A tryptophan in a helix, next to a glutamate and a short way from an acidic loop, was the landmark of the site on the target, an EVE domain-containing protein from Streptomyces. The binder was a nanobody, numbered here sequentially rather than by an antibody scheme. All structures and outcomes below were computed, and none was checked by experiment.

Target sequence: MTIVQNWIYCLRPAQTLMDGELATKEWVSALSETLPDRELCLAARRYMEPGDRVWFYFATPVREIAALAEVRSAPYELPGGSGPRWKVAVALDPHATSALCDQPVPLVALANQHPQGVFRATAADLALLEAHAGLRRERAA

Starting nanobody: DVQLVESGGGLVQPGGSLRLSCAASESIAGIRVMAWYRQGPGEQRELVAVIRNNGRTVYADSVKGRFTISRDNAKNMVYLLMSNLRPEDTAVYYCNRNTNAPWGQGTQVTVSS

Here is the predicted structure of the unmutated complex.
């Protein structure tokens, strides 16, 4: 059993995150560089747990995975929301996101050619993602 | 440490314009990213605009088309030209380089009729 799950999280260009931040590759990259400790609020899958990884897939026209975040909270509901929706706080990984922006993982390299919503990475996709993010070459903190 | 001093804020009416300046104590020519941030009453500090050393810019959606960030490496200055100001632009504005550098005192912008 793995302790850490790896989620592929699809973002559309017109989308905003639950906290109002833009979901574009350019904005997410800018946030990771300028506000690296800022937590972002995402719509969650119920089984996400703190320490899980979220790999951001930027949908058409970008069609790439180019950012990484770590889940920082258990799923929760926002107070005063218009209905039950699960949320998580995540923190962008600035070093991995910088590496992914330099060498993104394109759609054609992923097992799922029609990514939608939020789903778990396959083992083969994860190996490729980690290589592009430089995770196997970075010192553990 | 590069010290940053923001200036140019003030009280303006809606639709007005201001130009904010950020003076750096040392050369910014080698600094890859400079940014403007703002913090409104009771809010978290938010990213407004980014300019990279290659000239590329990125803007928050709420200011796109109204604000322009620029940098003058020879003068060690970063600017934020704000036009068509709205009451929701009211905030203390800060400039900083890429991360974790000490914050300046900021400059207050108040947009009110």
């Amino acid at each position: 059993m793995t302790i850490v799950q790896n989620w592929i999280y699809c973002l559309r260009p017109a989308q905003t995150l639950m906290d109002g931040e833009l979901a574009t590759k350019e904005w997410v990259s800018a946030l990771s560089e300028t506000l690296p400790d800022r937590e972002l609020c995402l719509a969650a899958r119920r089984y996400m747990e703190p320490g899980d990884r979220v790999w951001f897939y930027f949908a058409t026209p970008v069609r790439e995975i180019a950012a990484l975040a770590e889940v920082r909270s258990a799923p929760y509901e926002l107070p005063g929301g218009s209905g039950p929706r699960w949320k998580v706080a995540v923190a962008l990984d600035p070093h991995a996101t910088s590496a992914l922006c330099d060498q993104p993982v394109p759609l054609v390299a992923l097992a799922n050619q029609h990514p939608q919503g939020v789903f778990r990475a396959t083992a083969a996709d994860l190996a490729l993602l980690e290589a592009h993010a430089g995770l196997r070459r970075e010192r553990a903190a | 440490d590069v010290q940053l001093v923001e200036s140019g804020g003030g009280l303006v009416q809606p639709g007005g314009s201001l130009r904010l300046s950020c003076a750096a104590s040392e050369s910014i020519a080698g600094i890859r990213v400079m940014a403007w941030y703002r913090q409104g009453p009771g809010e978290q500090r938010e990213l407004v605009a980014v300019i990279r050393n290659n000239g590329r810019t990125v803007y928050a959606d709420s200011v796109k088309g109204r604000f322009t960030i620029s940098r003058d490496n020879a003068k060690n200055m970063v600017y934020l030209l704000m036009s068509n100001l709205r009451p929701e632009d009211t905030a203390v504005y800060y400039c900083n380089r890429n991360t974790n550098a000490p914050w300046g005192q900021g400059t207050q912008v108040t947009v009110s009729s």

At the outset, binder Arg32 (CDR1) and Arg52 (CDR2) formed salt bridges with target Glu33, while binder Val58 (CDR2) lay against target Glu26 and Trp27. Framework residues of the nanobody covered more of the helix and its flanking loops. Each trial was compared with the reference, the best design up to that point.

The first trial combined Arg52Tyr with the CDR3 edits Asn98Leu and Thr99Ser, and ranked far worse. It removed a salt bridge to target Glu33 and altered two marginal contacts, and no reliable pose emerged.

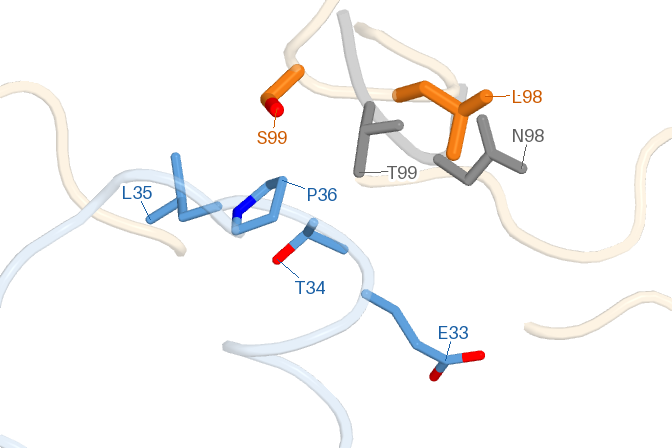
Asn98Leu and Thr99Ser overlaid on the earlier pose near target Glu33 to Pro36, with old side chains gray, new ones orange and target residues blue. Throughout, dashed lines are the polar contacts of just the one model drawn; the text goes by what most predictions agree on, which may be fewer bonds.

Arg52Ser alone produced a large predicted loss. The serine made no lasting contact and the pose shifted, suggesting that arginine's reach and positive charge anchored the binder at target Glu33.

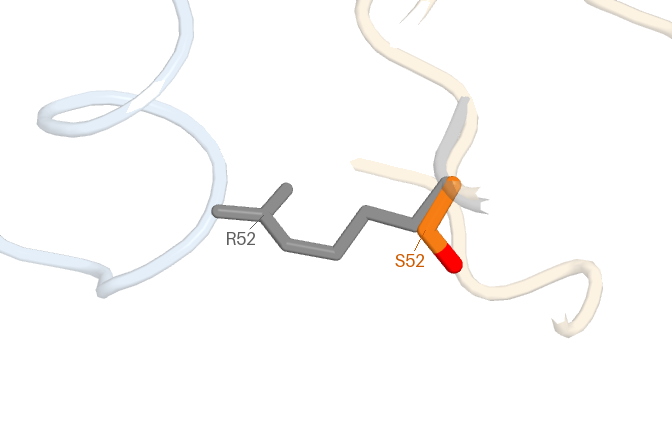
Arg52Ser, with the old binder overlaid on the new pose and no target residue near enough to draw.

Arg32Lys, Val58Leu and Asn98His together came out ahead and were carried forward. Binder Lys32 gave up the salt bridge and, like His98, only grazed target Glu33, while Leu58 retained the packing on target Glu26 and Trp27. Elsewhere, binder Gln44 gained a hydrogen bond to the backbone of target Glu39, and binder Leu47 left target Thr34. The larger leucine may have fitted the tryptophan better, but no edit could be credited individually.

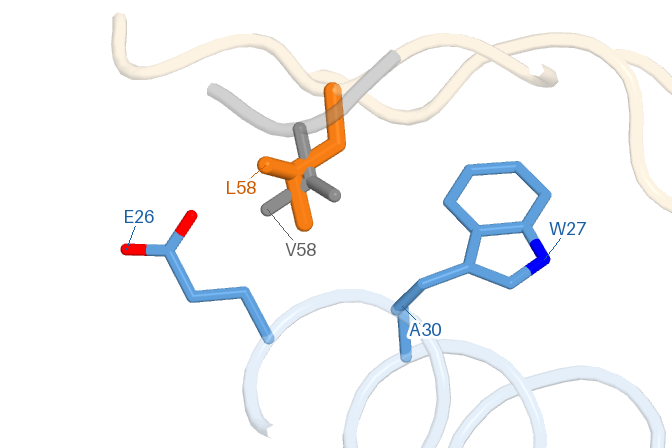
Val58Leu beside target Glu26, Trp27 and Ala30.

For Arg52Leu with Tyr59Phe, both in CDR2, the predicted effect was strongly negative. The variant could not be placed with confidence. Binder Tyr59 had merely brushed target Leu22 and Trp27, so leucine's inability to pair with target Glu33 was the likelier cause.

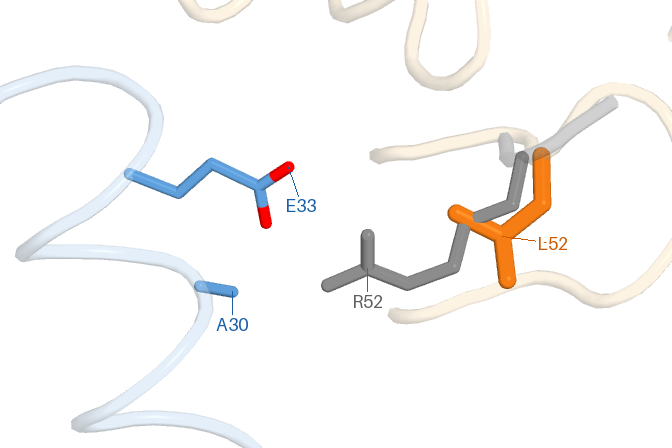
Arg52Leu overlaid on the earlier pose, near target Ala30 and Glu33.

Val33Ala in CDR1, with Arg56Pro and Tyr59Trp in CDR2, fell far behind in the prediction. Binder Arg56 had formed a salt bridge with target Glu26, whereas the other two positions made only light contact. Proline removes that charge and constrains the backbone, but without a dependable pose its share of the loss was uncertain.

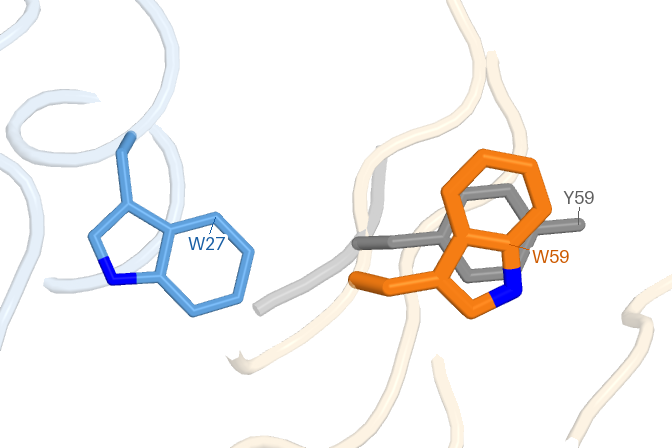
Tyr59Trp beside target Trp27.

Arg56Tyr, Leu58His and Thr99Leu ranked much worse as a set. They simultaneously altered the salt bridge to target Glu26, the packing on target Glu26 and Trp27, and that on target Thr34 and Pro36. No convincing pose remained to distinguish their effects.

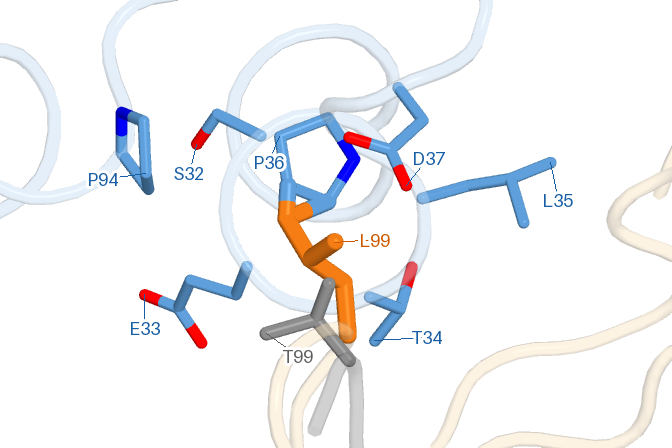
Thr99Leu with target Ser32 to Asp37 and Pro94.

The CDR2 pair Val50Ile and Leu58Ile was expected to hurt greatly. Binder Val50 had just reached target Ala30, near the patch covered by binder Leu58. Both edits preserved hydrophobicity, yet the pose became uncertain, hinting that side-chain shape mattered against this helix.

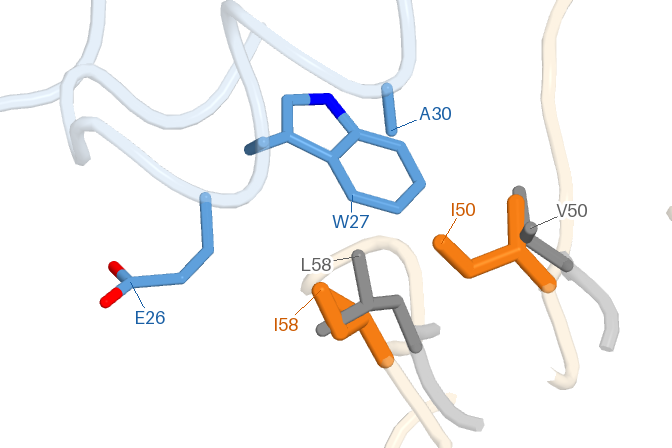
Val50Ile and Leu58Ile facing target Glu26, Trp27 and Ala30.

Val33Arg with Tyr59Ile brought a large predicted loss. Binder Val33 had lightly touched target Glu33 and Thr34, so an arginine might have found an acidic partner, but no trustworthy pose resulted. The faint original contacts at both positions did not explain the outcome.

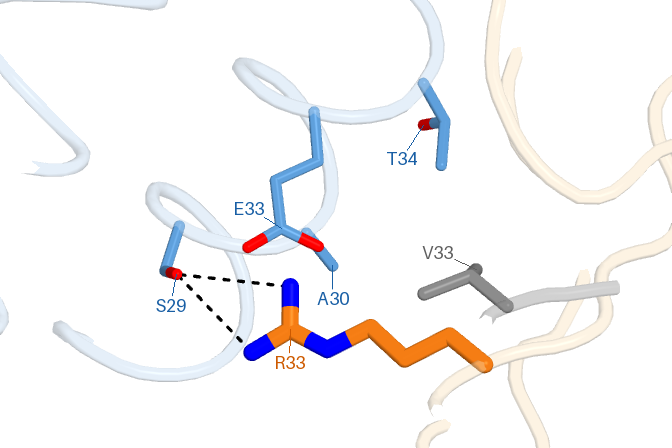
Val33Arg near target Ser29, Ala30, Glu33 and Thr34.

Leu58Gly with Tyr59Phe came out far behind. Glycine left no side chain to cover target Glu26 and Trp27, and added backbone flexibility, either of which could explain why the model found no settled pose.

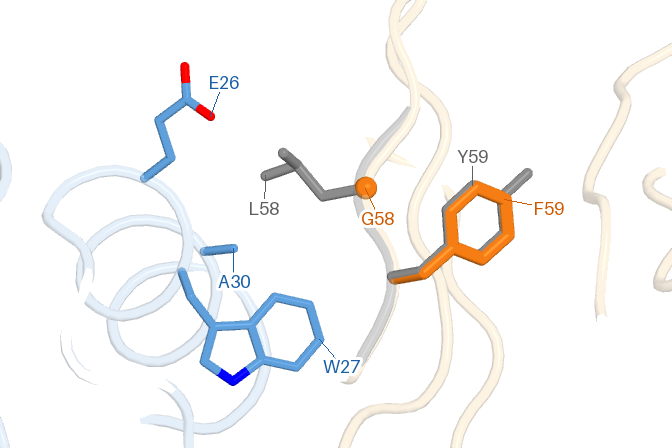
Leu58Gly and Tyr59Phe overlaid on the earlier pose, with target Glu26, Trp27 and Ala30.

Leu58Asp on its own ranked far worse. This single edit was enough to leave the pose unresolved. A carboxylate probably suited neither of the leucine's partners, being repelled by target Glu26 and costly to bury against target Trp27.

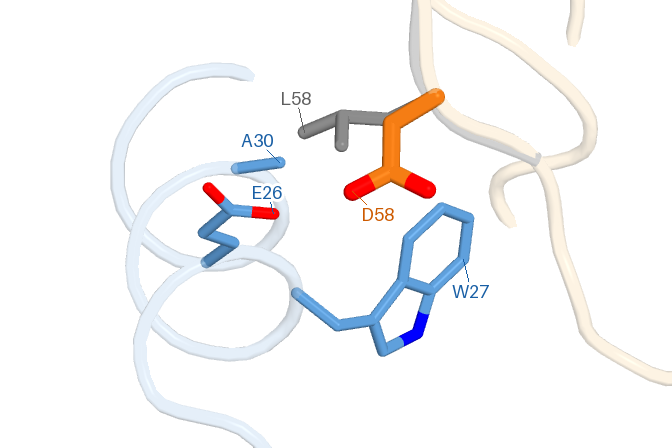
Leu58Asp overlaid on the earlier pose, facing target Glu26, Trp27 and Ala30.

Thr99Glu gave a predicted gain and entered the reference. The threonine had rested on target Thr34 and Pro36. The glutamate lay along target Leu35, Pro36 and Asp37, made a backbone-to-backbone hydrogen bond with target Thr34, and hydrogen-bonded to the backbone of target Asp37. Binder Leu47 and His98 also closed onto target Thr34, although binder Gln44 lost contacts. The closer fit to the loop apparently outweighed the like charge of target Asp37.

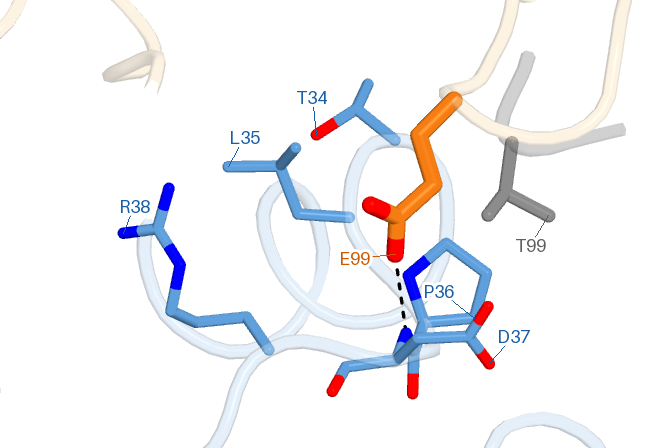
Thr99Glu along target Thr34 to Arg38, with the old binder overlaid on the new pose.

Val33Ile with Tyr59Phe ranked better, and both edits were kept. Where valine had scarcely reached the helix, isoleucine packed against target Ala30, Glu33 and Thr34, and binder Val50 now also rested on that alanine. Binder Phe59 stayed as peripheral as the tyrosine. The contacts pointed to isoleucine's extra carbon, though the trial did not isolate it.

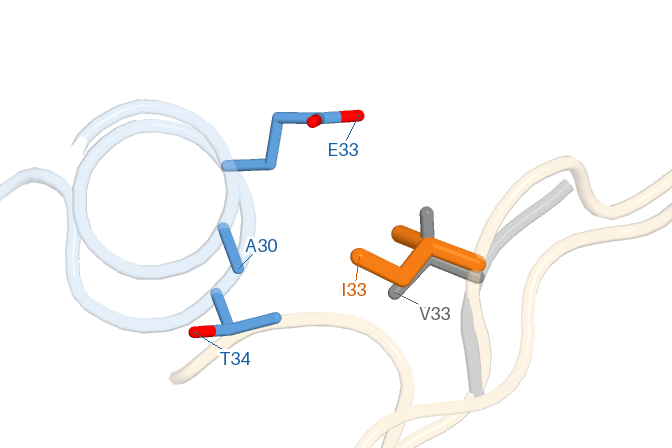
Val33Ile beside target Ala30, Glu33 and Thr34.

The predicted effect of His98Tyr was strongly negative. The histidine had packed against target Thr34, but tyrosine only skimmed target Glu33. Binder Ile33 and Leu47 both lost helix contacts, even as binder Lys32 gained a salt bridge to target Glu33. The larger ring may have disturbed the surrounding fit.

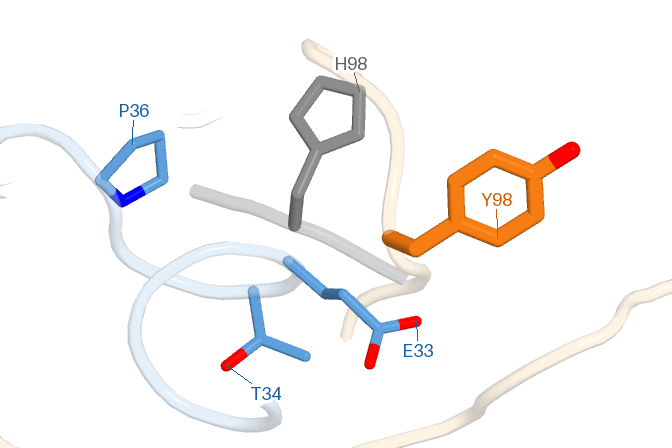
His98Tyr near target Glu33, Thr34 and Pro36.

Asn100Arg, in CDR3, came out far behind in the prediction. It exchanged a hydrogen bond to target Asp37 for a salt bridge, and binder Lys32 again paired with target Glu33. However, binder Ile33 and Val50 left target Ala30, and binder Leu47 left target Thr34. The added charge pairs seemed a poor trade for this packing.

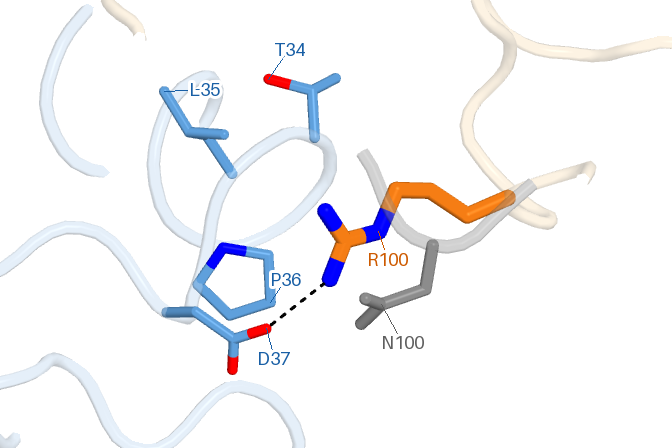
Asn100Arg alongside target Thr34 to Asp37.

Val50Asn with Glu99Lys ranked far worse and yielded no reliable pose. Asparagine put a polar group where valine had covered target Ala30, and lysine replaced the glutamate that had hydrogen-bonded to the backbone of target Asp37 and Arg38. A lysine side chain cannot accept hydrogen bonds, which may have mattered more than any attraction to the aspartate, but either edit could have caused the loss.

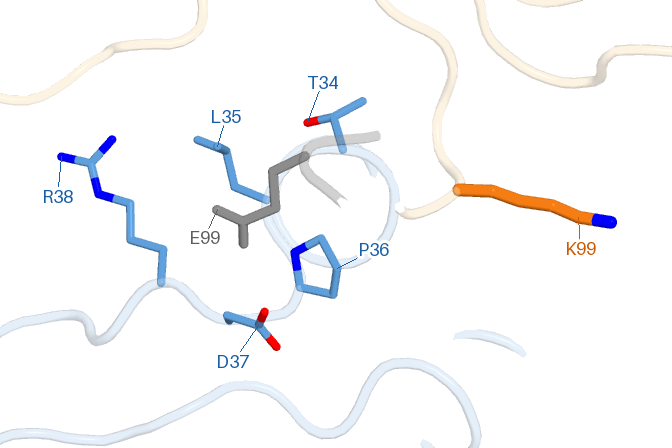
Glu99Lys overlaid on the earlier pose, along target Thr34 to Arg38.

Combining Asn100Arg with Asn53Ser in CDR2 also produced a large predicted loss. Binder position 53 had no stable contact before or after, and this time the arginine had none either, forfeiting the hydrogen bond to target Asp37. The packing on target Ala30 and Thr34 was lost just as with Asn100Arg alone, consistent with the arginine being responsible.

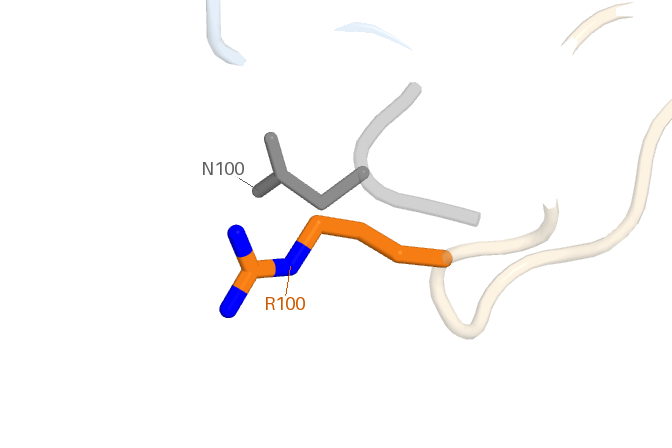
Asn100Arg, with the old binder overlaid on the new pose and no target residue near enough to draw.

The best design overall came from the twelfth trial and carried Arg32Lys, Val33Ile, Val58Leu, Tyr59Phe, Asn98His and Thr99Glu. It ranked far better than the starting nanobody, and its interface was predicted with confidence.

Final nanobody: DVQLVESGGGLVQPGGSLRLSCAASESIAGIKIMAWYRQGPGEQRELVAVIRNNGRTLFADSVKGRFTISRDNAKNMVYLLMSNLRPEDTAVYYCNRHENAPWGQGTQVTVSS

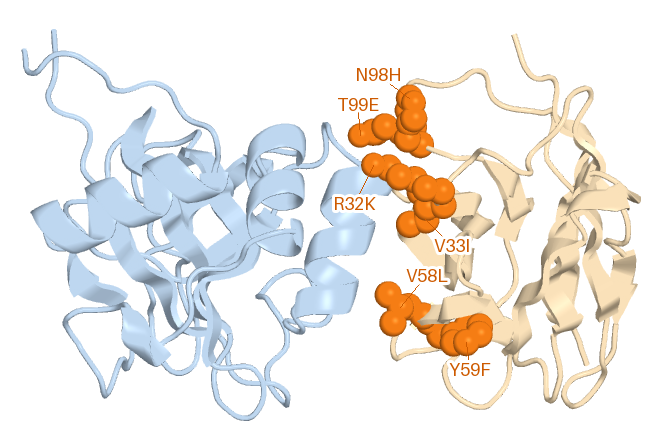
The whole final complex, with the target pale blue, the binder pale orange and side chains that differ from the start shown as orange spheres.

Against the target helix, the predictions favored a close nonpolar fit bordered by positive charge. Binder position 52 called for arginine to reach target Glu33, while leucine at 58 covered target Glu26 and Trp27, and isoleucine at 33 and valine at 50 met target Ala30. Binder Arg56 also seemed worth keeping, though it was never changed alone. The binder's framework residues Tyr37, Gln44, Leu47, Ala60 and Asp61 carried much of the remaining interface and were never varied.

Where the helix gave way to the loop, the predictions favored histidine at binder position 98 against target Thr34, glutamate at 99 to engage the loop backbone, and asparagine at 100 to hydrogen-bond with target Asp37. They disfavored removing binder Arg52, placing an acid at 58, or introducing the bulkier tyrosine at 98 or arginine at 100. Despite the site's acidity, extra salt bridges were not expected to help when they came at the cost of packing on target Ala30 and Thr34.